# Shaping a minibinder for an ACT domain-containing protein

A proline, its side chain looped back onto its own backbone, heads a helix on our target, an ACT domain-containing protein from Microbacterium. That helix and another form a site of hydrophobic side chains bordered by aspartates. A 79-residue minibinder meets it with its second and third helices and the loop between them.

Target sequence: MSAHVVEVVITGHLGPTLSCALDRYDVADRDDGTTSITGLLEDRSELRGLLGVLDDLDIEVVSVNRVTPA

Starting binder: SPFFAVENFTPERLEEMREYFGEELEKARDDKELSAKIIDFLEIVEKVREKRTPRLMELFQKAAKHVIALIRRYRRRNQ

Modelled complex:
């Protein structure tokens, strides 16, 4: 996959330290108790890396969406 | 700091980190923002005990570096 803006939505919140450590991403808390993690990802390997670290932290992913135009 | 000179984070190393950051948490009780970040980081230390993947270790190192920098800034302010 070429570079795309991707939004990953998770249940719960990351907390301040993980939010800062994910400094390539825009991390935004939502009113519904979820958190969006948005960033420009260069390829599929980079997305797999992000999803992998969330899984290692036992963080449940709700959705993964491309935010780029149709 | 000697915490980050080793590529292998042994259980002993992780326990040393818990002790270090626990002590710094007690010192920084008056700084709510720093205290929250130290507490959050200590939770990550526990996750690393359970899983030790390269991607998690990379994130852990970034988080540790960030919190240590904040602790150093706090100590300079309170000398």
């Amino acid at each position: 996959m070429s570079a795309h803006v991707v939004e990953v939505v998770i249940t719960g919140h990351l907390g301040p330290t993980l939010s800062c450590a994910l400094d390539r991403y825009d991390v935004a808390d939502r009113d519904d108790g979820t958190t969006s993690i948005t960033g420009l990802l260069e390829d599929r390997s980079e997305l797999r890396g992000l999803l992998g670290v969330l899984d290692d932290l036992d963080i449940e992913v709700v959705s993964v969406n491309r935010v780029t135009p149709a | 700091s000697p915490f980050f000179a080793v590529e292998n984070f042994t259980p002993e190393r992780l326990e040393e980190m818990r002790e270090y950051f626990g002590e710094e948490l007690e010192k920084a009780r008056d700084d709510k923002e720093l205290s929250a970040k130290i507490i959050d980081f200590l939770e990550i230390v526990e996750k690393v005990r359970e899983k030790r993947t390269p991607r998690l270790m990379e994130l852990f190192q970034k988080a540790a570096k960030h919190v240590i920098a904040l602790i150093r800034r706090y100590r300079r302010r309170n000398q």

Every structure and effect on binding described here comes from computation rather than experiment. Each variant is made from, and compared with, the best design so far, called the reference.

## 1. Positions 40, 47 and 58

Q: The binder takes glutamate in place of Asp40, arginine in place of Lys47 and arginine in place of Glu58. On helix 2, Asp40 hydrogen-bonds to the backbone of target Thr17 and Leu18, while Lys47 touches target Leu57 and pairs with Asp58. Glu58, on helix 3, has no lasting contact. What happens?

A: Predicted affinity is higher, and this becomes the reference. Glu40 keeps those hydrogen bonds and adds others to the target's Gly15 backbone and Thr17. Arg47 trades its salt bridge for a bond to the target's Leu57 backbone. Glutamate's longer reach may help, but no change is isolated.

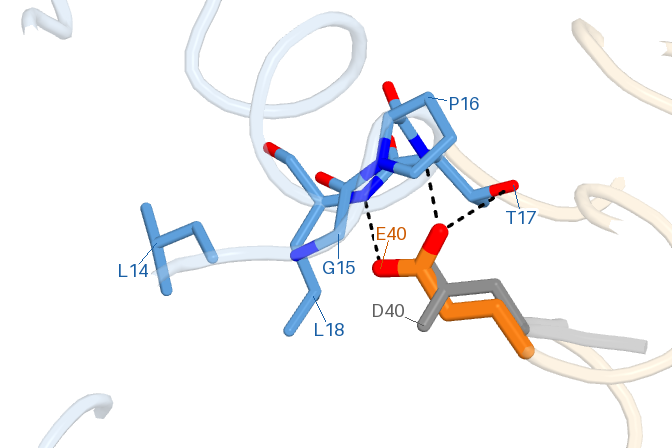
Glutamate in place of Asp40 beside target Gly15 to Leu18, with the old side chain gray, the new one orange and target residues blue. Throughout, dashed lines are the polar contacts of just the one model drawn; the text goes by what most predictions agree on, which may be fewer bonds.

## 2. Position 59

Q: On helix 3, Leu59 nestles among target Leu18, Ala21, Leu22 and Val53. How does isoleucine in place of Leu59 fare?

A: It underperforms in silico. Ile59 reaches only target Val53, probably because branching nearer the backbone fits this hydrophobic patch less well.

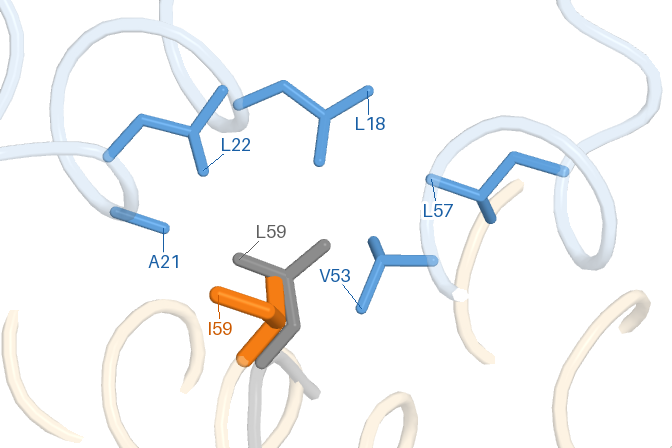
Isoleucine in place of Leu59, with target Leu18, Ala21, Leu22 and Val53.

## 3. Positions 44 and 59

Q: Ile44, on helix 2, touches target Leu18, part of Leu59's patch. What about tyrosine in place of Ile44 and aspartate in place of Leu59?

A: Predicted affinity is far lower, and no reliable binding arrangement emerges. Burying a charge among hydrophobic groups is probably costly, though the bulky tyrosine may contribute.

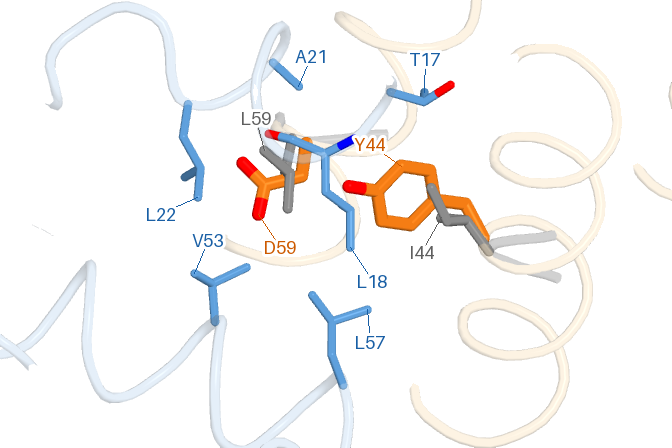
Aspartate in place of Leu59 and tyrosine in place of Ile44, overlaid on the earlier pose near target Leu18, Leu22 and Val53.

## 4. Position 40

Q: Glu40 hydrogen-bonds to the backbone of target Gly15, Thr17 and Leu18. What does threonine in place of Glu40 do?

A: The modelled interaction gets much weaker, and the binder's placement becomes uncertain. A helix's first turn exposes backbone NH groups that welcome a carboxylate, and short, neutral threonine is probably a poor substitute.

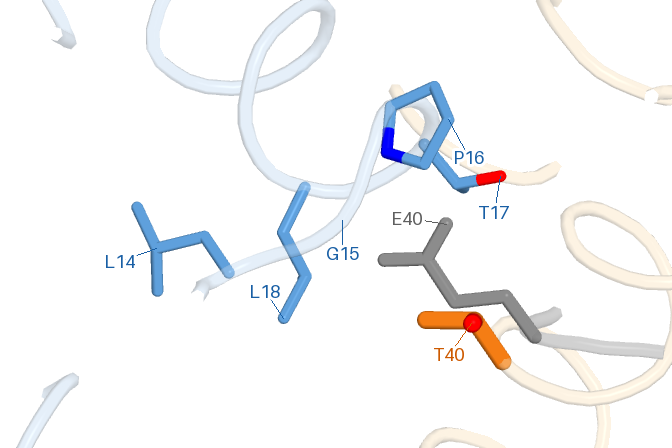
Threonine in place of Glu40, beside target Leu14 to Leu18.

## 5. Positions 39 and 44

Q: Helix 2 receives arginine in place of Ile39, which has no regular target partner, and leucine in place of Ile44, which touches target Leu18. Which way does this go?

A: The variant outperforms the reference in silico and replaces it. Leu44 still touches target Leu18 and Arg39 finds no lasting partner, so the contacts leave the gain unexplained.

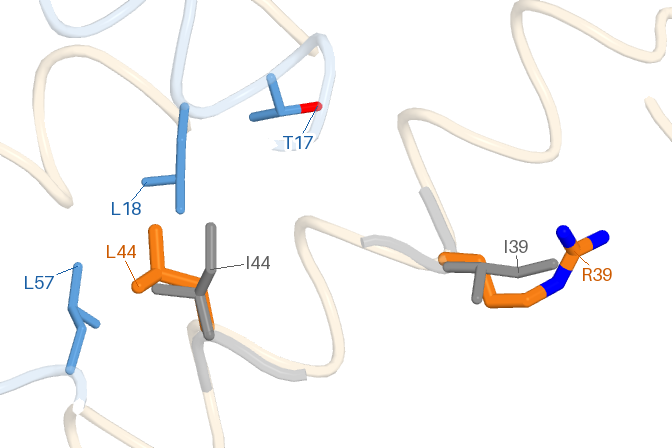
Leucine in place of Ile44 and arginine in place of Ile39, with target Thr17, Leu18 and Leu57.

## 6. Position 63

Q: Ala63, on helix 3, just grazes target Thr17 and Ala21. What follows from leucine in place of Ala63?

A: It is predicted to impair binding severely. Leu63 presses against target Thr17, Leu18 and Ala21, and binder Lys51 gains polar contacts. However, binder Leu59, Leu56 and Arg47 lose their links to target Ala21, Val53 and Asp58, respectively. The extra bulk seems to shift the interface.

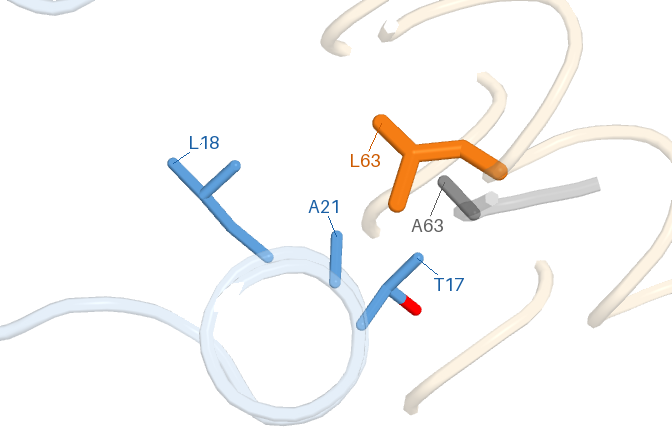
Leucine in place of Ala63, near target Thr17, Leu18 and Ala21.

## 7. Position 56

Q: The binder's Leu56, on helix 3, rests against target Val53, Asp56 and Leu57. What would you expect from serine in place of Leu56?

A: Predicted affinity is much lower, with no dependable model of the complex. Small, polar serine presumably cannot cover this largely hydrophobic surface.

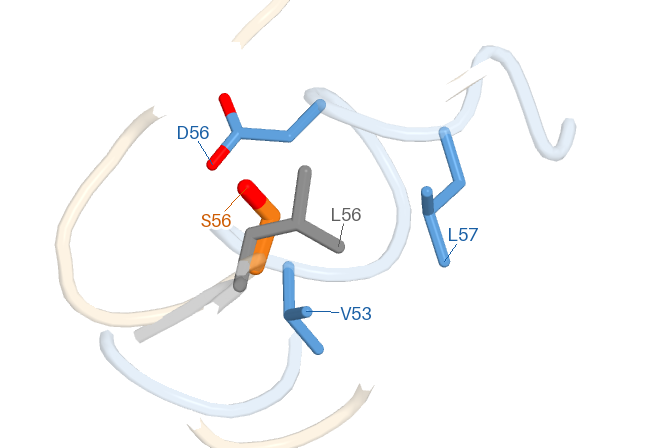
Serine in place of Leu56, with target Val53, Asp56 and Leu57.

## 8. Positions 40, 41 and 67

Q: Consider threonine in place of Glu40, leucine in place of Phe41 and isoleucine in place of Val67. Glu40 caps the target helix, Phe41 leans on target Thr17, and Val67 brushes it from helix 3. What results?

A: The variant underperforms badly in silico. Thr40 and Ile67 touch target Thr17, but the cap's hydrogen bonds vanish, Leu41 loses contact, and binder Leu56 and Leu59 lose some packing. Threonine was damaging alone, making it a likely contributor.

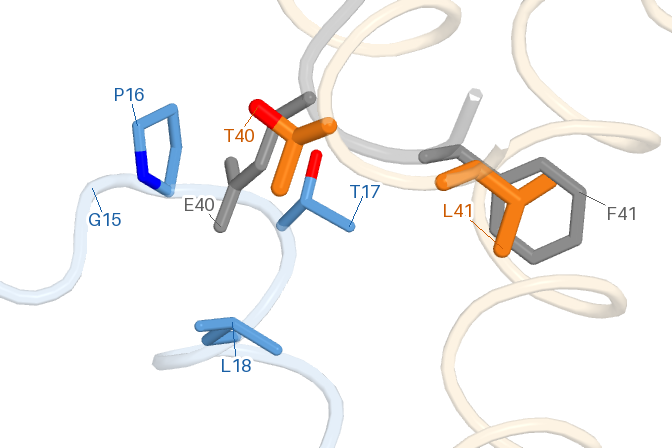
Threonine in place of Glu40 and leucine in place of Phe41, beside target Gly15 to Leu18.

## 9. Positions 40, 47 and 55

Q: Glu40 caps the target helix, Arg47 now pairs with target Asp58, and Arg55, on helix 3, pairs with target Asp56. What of valine in place of Glu40, tyrosine in place of Arg47 and valine in place of Arg55?

A: The modelled interaction gets far weaker, and the bound geometry is unresolved. Losing the charges that complement these sites is a plausible cause.

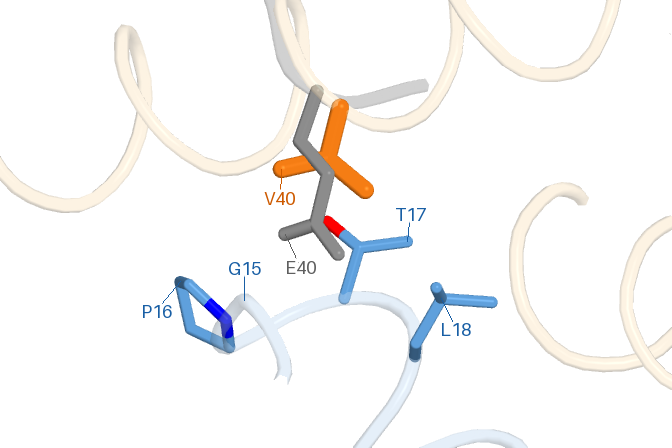
Valine in place of Glu40, superimposed on the earlier pose beside target Gly15 to Leu18.

## 10. Positions 55 and 63

Q: Besides its salt bridge, Arg55 hydrogen-bonds to the target's Gly52 backbone, while Ala63 skims target Thr17 and Ala21. How do isoleucine in place of Arg55 and leucine in place of Ala63 fare?

A: Together they are predicted to impair binding greatly, and the binder cannot be placed reliably. Leu63 was harmful alone, so the share due to Ile55 is unknown.

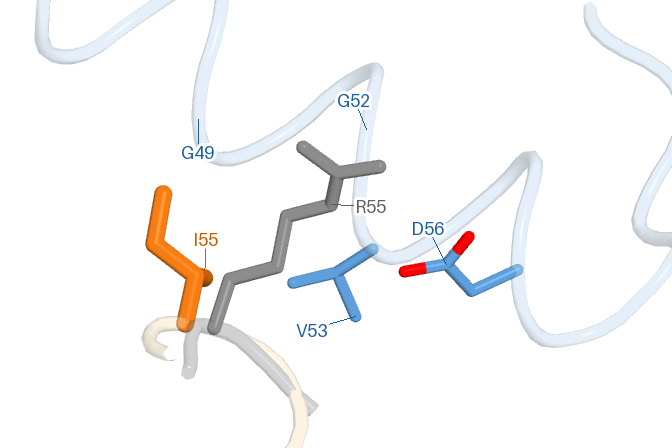
Isoleucine in place of Arg55, with target Gly49, Gly52, Val53 and Asp56.

## 11. Position 41

Q: Phe41, on helix 2, lies against target Thr17. What comes of histidine in place of Phe41?

A: Predicted affinity is lower. His41 hardly reaches that threonine, suggesting that the larger, less polar ring covers it better.

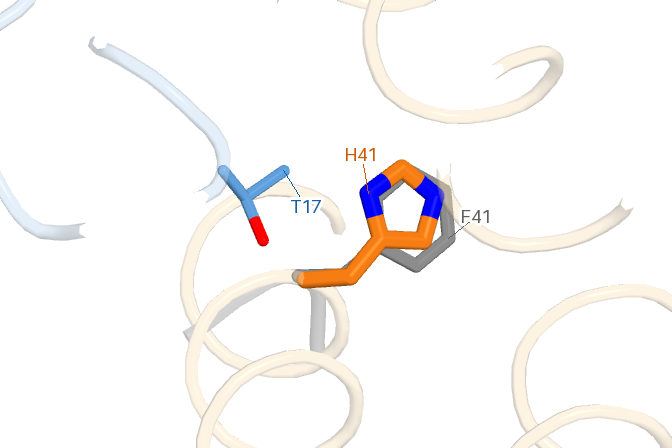
Histidine in place of Phe41, beside target Thr17.

## 12. Positions 40 and 59

Q: Glu40 supplies the helix cap, and Leu59 fills the hydrophobic patch. What happens with asparagine in place of Glu40 and isoleucine in place of Leu59?

A: This variant underperforms by a wide margin in silico. Asn40 bonds to the backbone of target Thr17 but not Leu18, and Ile59 again touches only target Val53. A poorer, uncharged cap probably compounds the poorer packing.

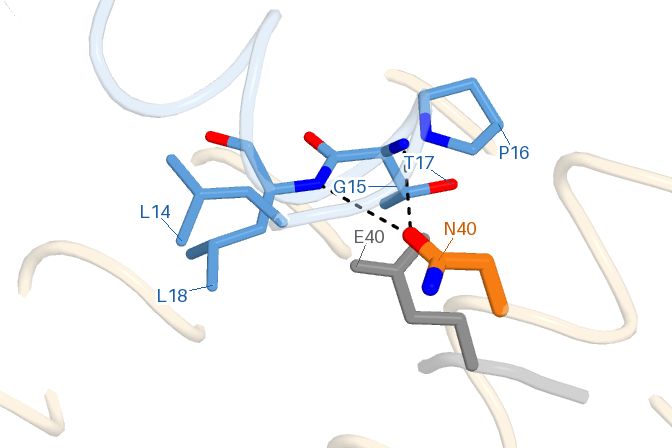
Asparagine in place of Glu40, beside target Leu14 to Leu18.

## 13. Positions 37 and 56

Q: Lys37, on helix 2, touches target Pro16 and bonds through its backbone to target Thr17. Leu56 covers target Val53, Asp56 and Leu57. What about valine in place of Lys37 and arginine in place of Leu56?

A: Predicted affinity drops sharply, and no trustworthy arrangement appears. As with serine, losing hydrophobic packing at binder position 56 may be responsible, though valine's effect is not separated.

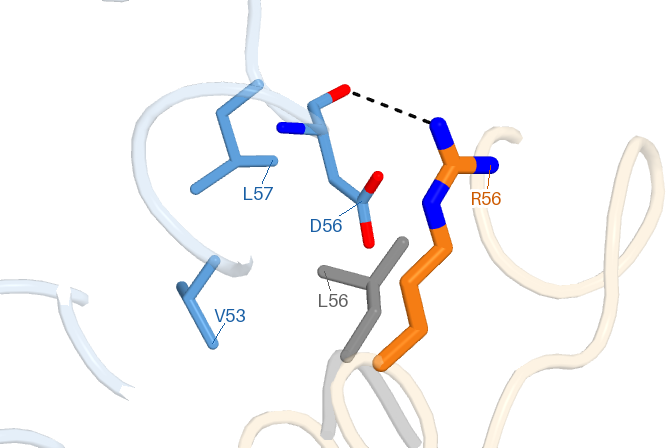
Arginine in place of Leu56, near target Val53, Asp56 and Leu57.

## 14. Positions 40, 41 and 63

Q: Take asparagine in place of Glu40, glutamine in place of Phe41 and methionine in place of Ala63. The old residues all meet target Thr17, the alanine only lightly. What is your guess?

A: The modelled interaction is much weaker, with no clear binding geometry. A poorer cap, a missing ring and crowding could each contribute.

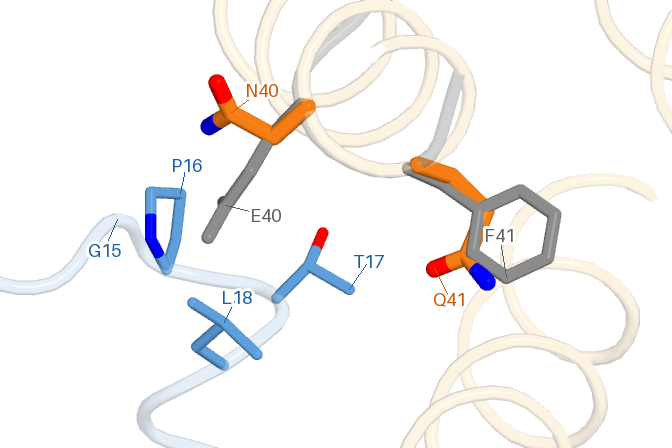
Asparagine in place of Glu40 and glutamine in place of Phe41, overlaid on the earlier pose near target Gly15 to Leu18.

## 15. Positions 40, 41 and 62

Q: Glu40 and Phe41 hold target Thr17, while Lys62, on helix 3, touches target Ala21 and pairs with Asp23. What follows from valine in place of Glu40, tyrosine in place of Phe41 and histidine in place of Lys62?

A: The combination is predicted to impair binding heavily, leaving the new contacts uncertain. Valine's side chain cannot hydrogen-bond and histidine is mostly neutral, so both cap and salt bridge probably suffer.

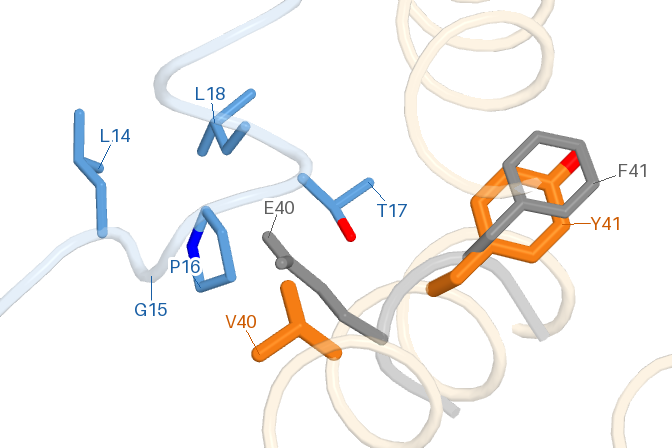
Valine in place of Glu40 and tyrosine in place of Phe41, with target Leu14 to Leu18.

## 16. Position 53

Q: Thr53, in the binder's loop, hydrogen-bonds to target Asp56. How does lysine in place of Thr53 compare?

A: It underperforms in silico. Lys53 forms a salt bridge with that aspartate, and binder Lys51 gains one with target Asp58, but binder Leu56 and Leu59 both leave target Val53. The new charge pairs apparently fail to repay the lost hydrogen bond and packing.

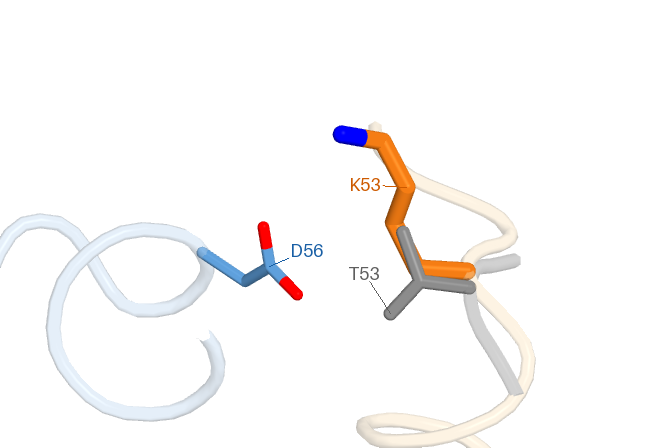
Lysine in place of Thr53, beside target Asp56.

## 17. Position 68

Q: Ile68, on helix 3, makes no sustained contact with the target. What does aspartate in place of Ile68 do?

A: The modelled interaction gets stronger, making this the reference. Asp68 also stays clear of the target, so direct contacts offer no explanation.

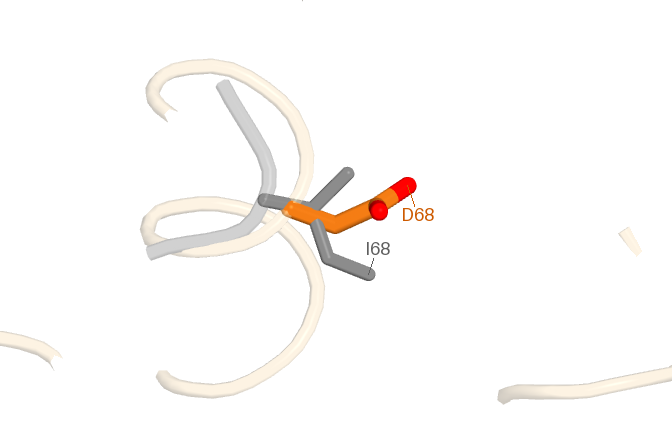
Aspartate in place of Ile68, with no target residue near enough to draw.

## 18. Positions 55 and 66

Q: On helix 3, Arg55 engages target Gly52, Val53 and Asp56, and His66 rests on target Cys20. What of methionine in place of Arg55 and valine in place of His66?

A: Predicted affinity is far lower. Met55 touches target Gly49 instead, without arginine's hydrogen bond or salt bridge, and Val66 scarcely reaches the cysteine. Either loss could matter.

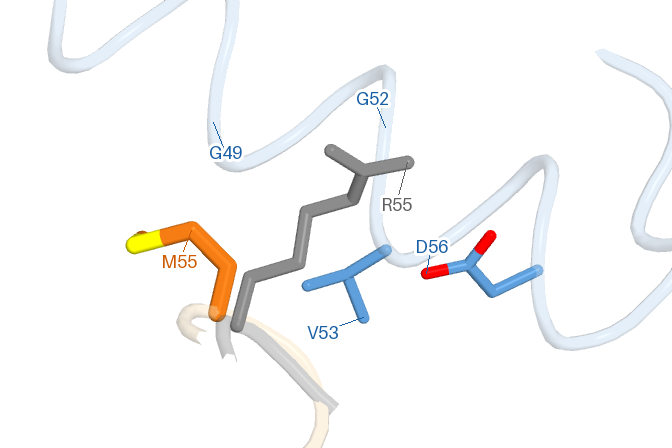
Methionine in place of Arg55, with target Gly49, Gly52, Val53 and Asp56.

## 19. Position 37

Q: Lys37 sits against target Pro16, its backbone bonded to target Thr17. What happens with glutamine in place of Lys37?

A: The change is predicted to improve binding and is kept. Gln37 preserves both interactions, and binder Lys62 gains packing against target Asp23. The local contacts do not explain the improvement.

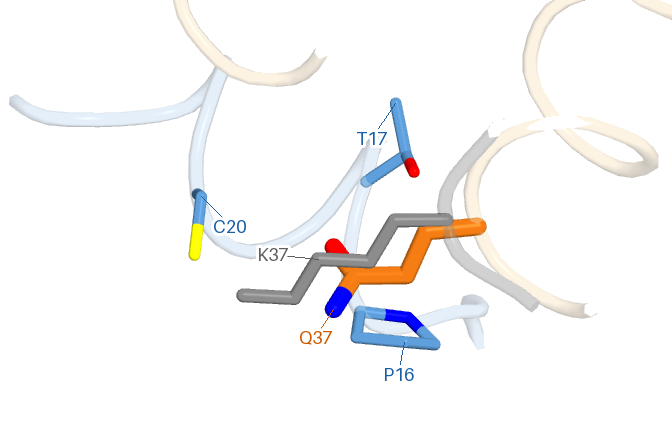
Glutamine in place of Lys37, near target Pro16, Thr17 and Cys20.

## What the predictions favor

Variant 19 is the best design, with predicted affinity far higher than at the start. It carries Gln37, Arg39, Glu40, Leu44, Arg47, Arg58 and Asp68.

Final binder: SPFFAVENFTPERLEEMREYFGEELEKARDDKELSAQIREFLELVERVREKRTPRLMRLFQKAAKHVDALIRRYRRRNQ

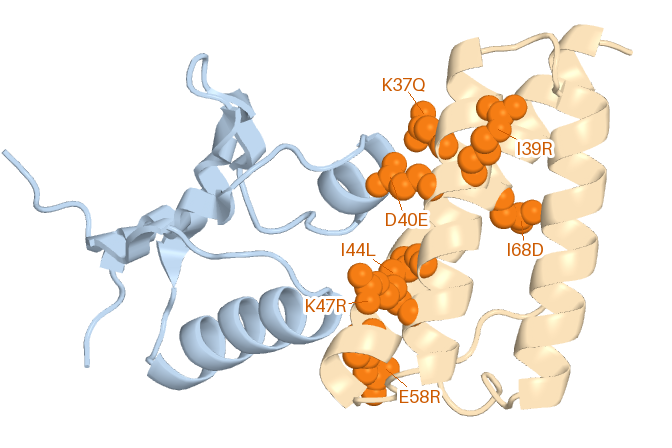
The final complex, with the target pale blue, the binder pale orange and side chains that differ from the start as orange spheres.

At the head of the target helix, the predictions favor glutamate at binder position 40, capping the backbone of target Thr17 and Leu18, flanked by phenylalanine at 41 and glutamine at 37. Over the hydrophobic patch around target Leu18 and Val53, they favor leucines at binder positions 56 and 59, and at 59 even isoleucine falls short.

Along the acidic rim, they favor a hydrogen-bonding threonine at binder position 53. The best model also pairs binder Arg47, Arg55 and Lys62 with target Asp58, Asp56 and Asp23, and sets binder Leu44 and His66 against target Leu18 and Cys20, though none of these positions is tested alone.

The predictions argue against a neutral residue at binder position 40, polar or charged ones at 56 and 59, bulk at 63, and extra contacts that come at the expense of the central leucine packing.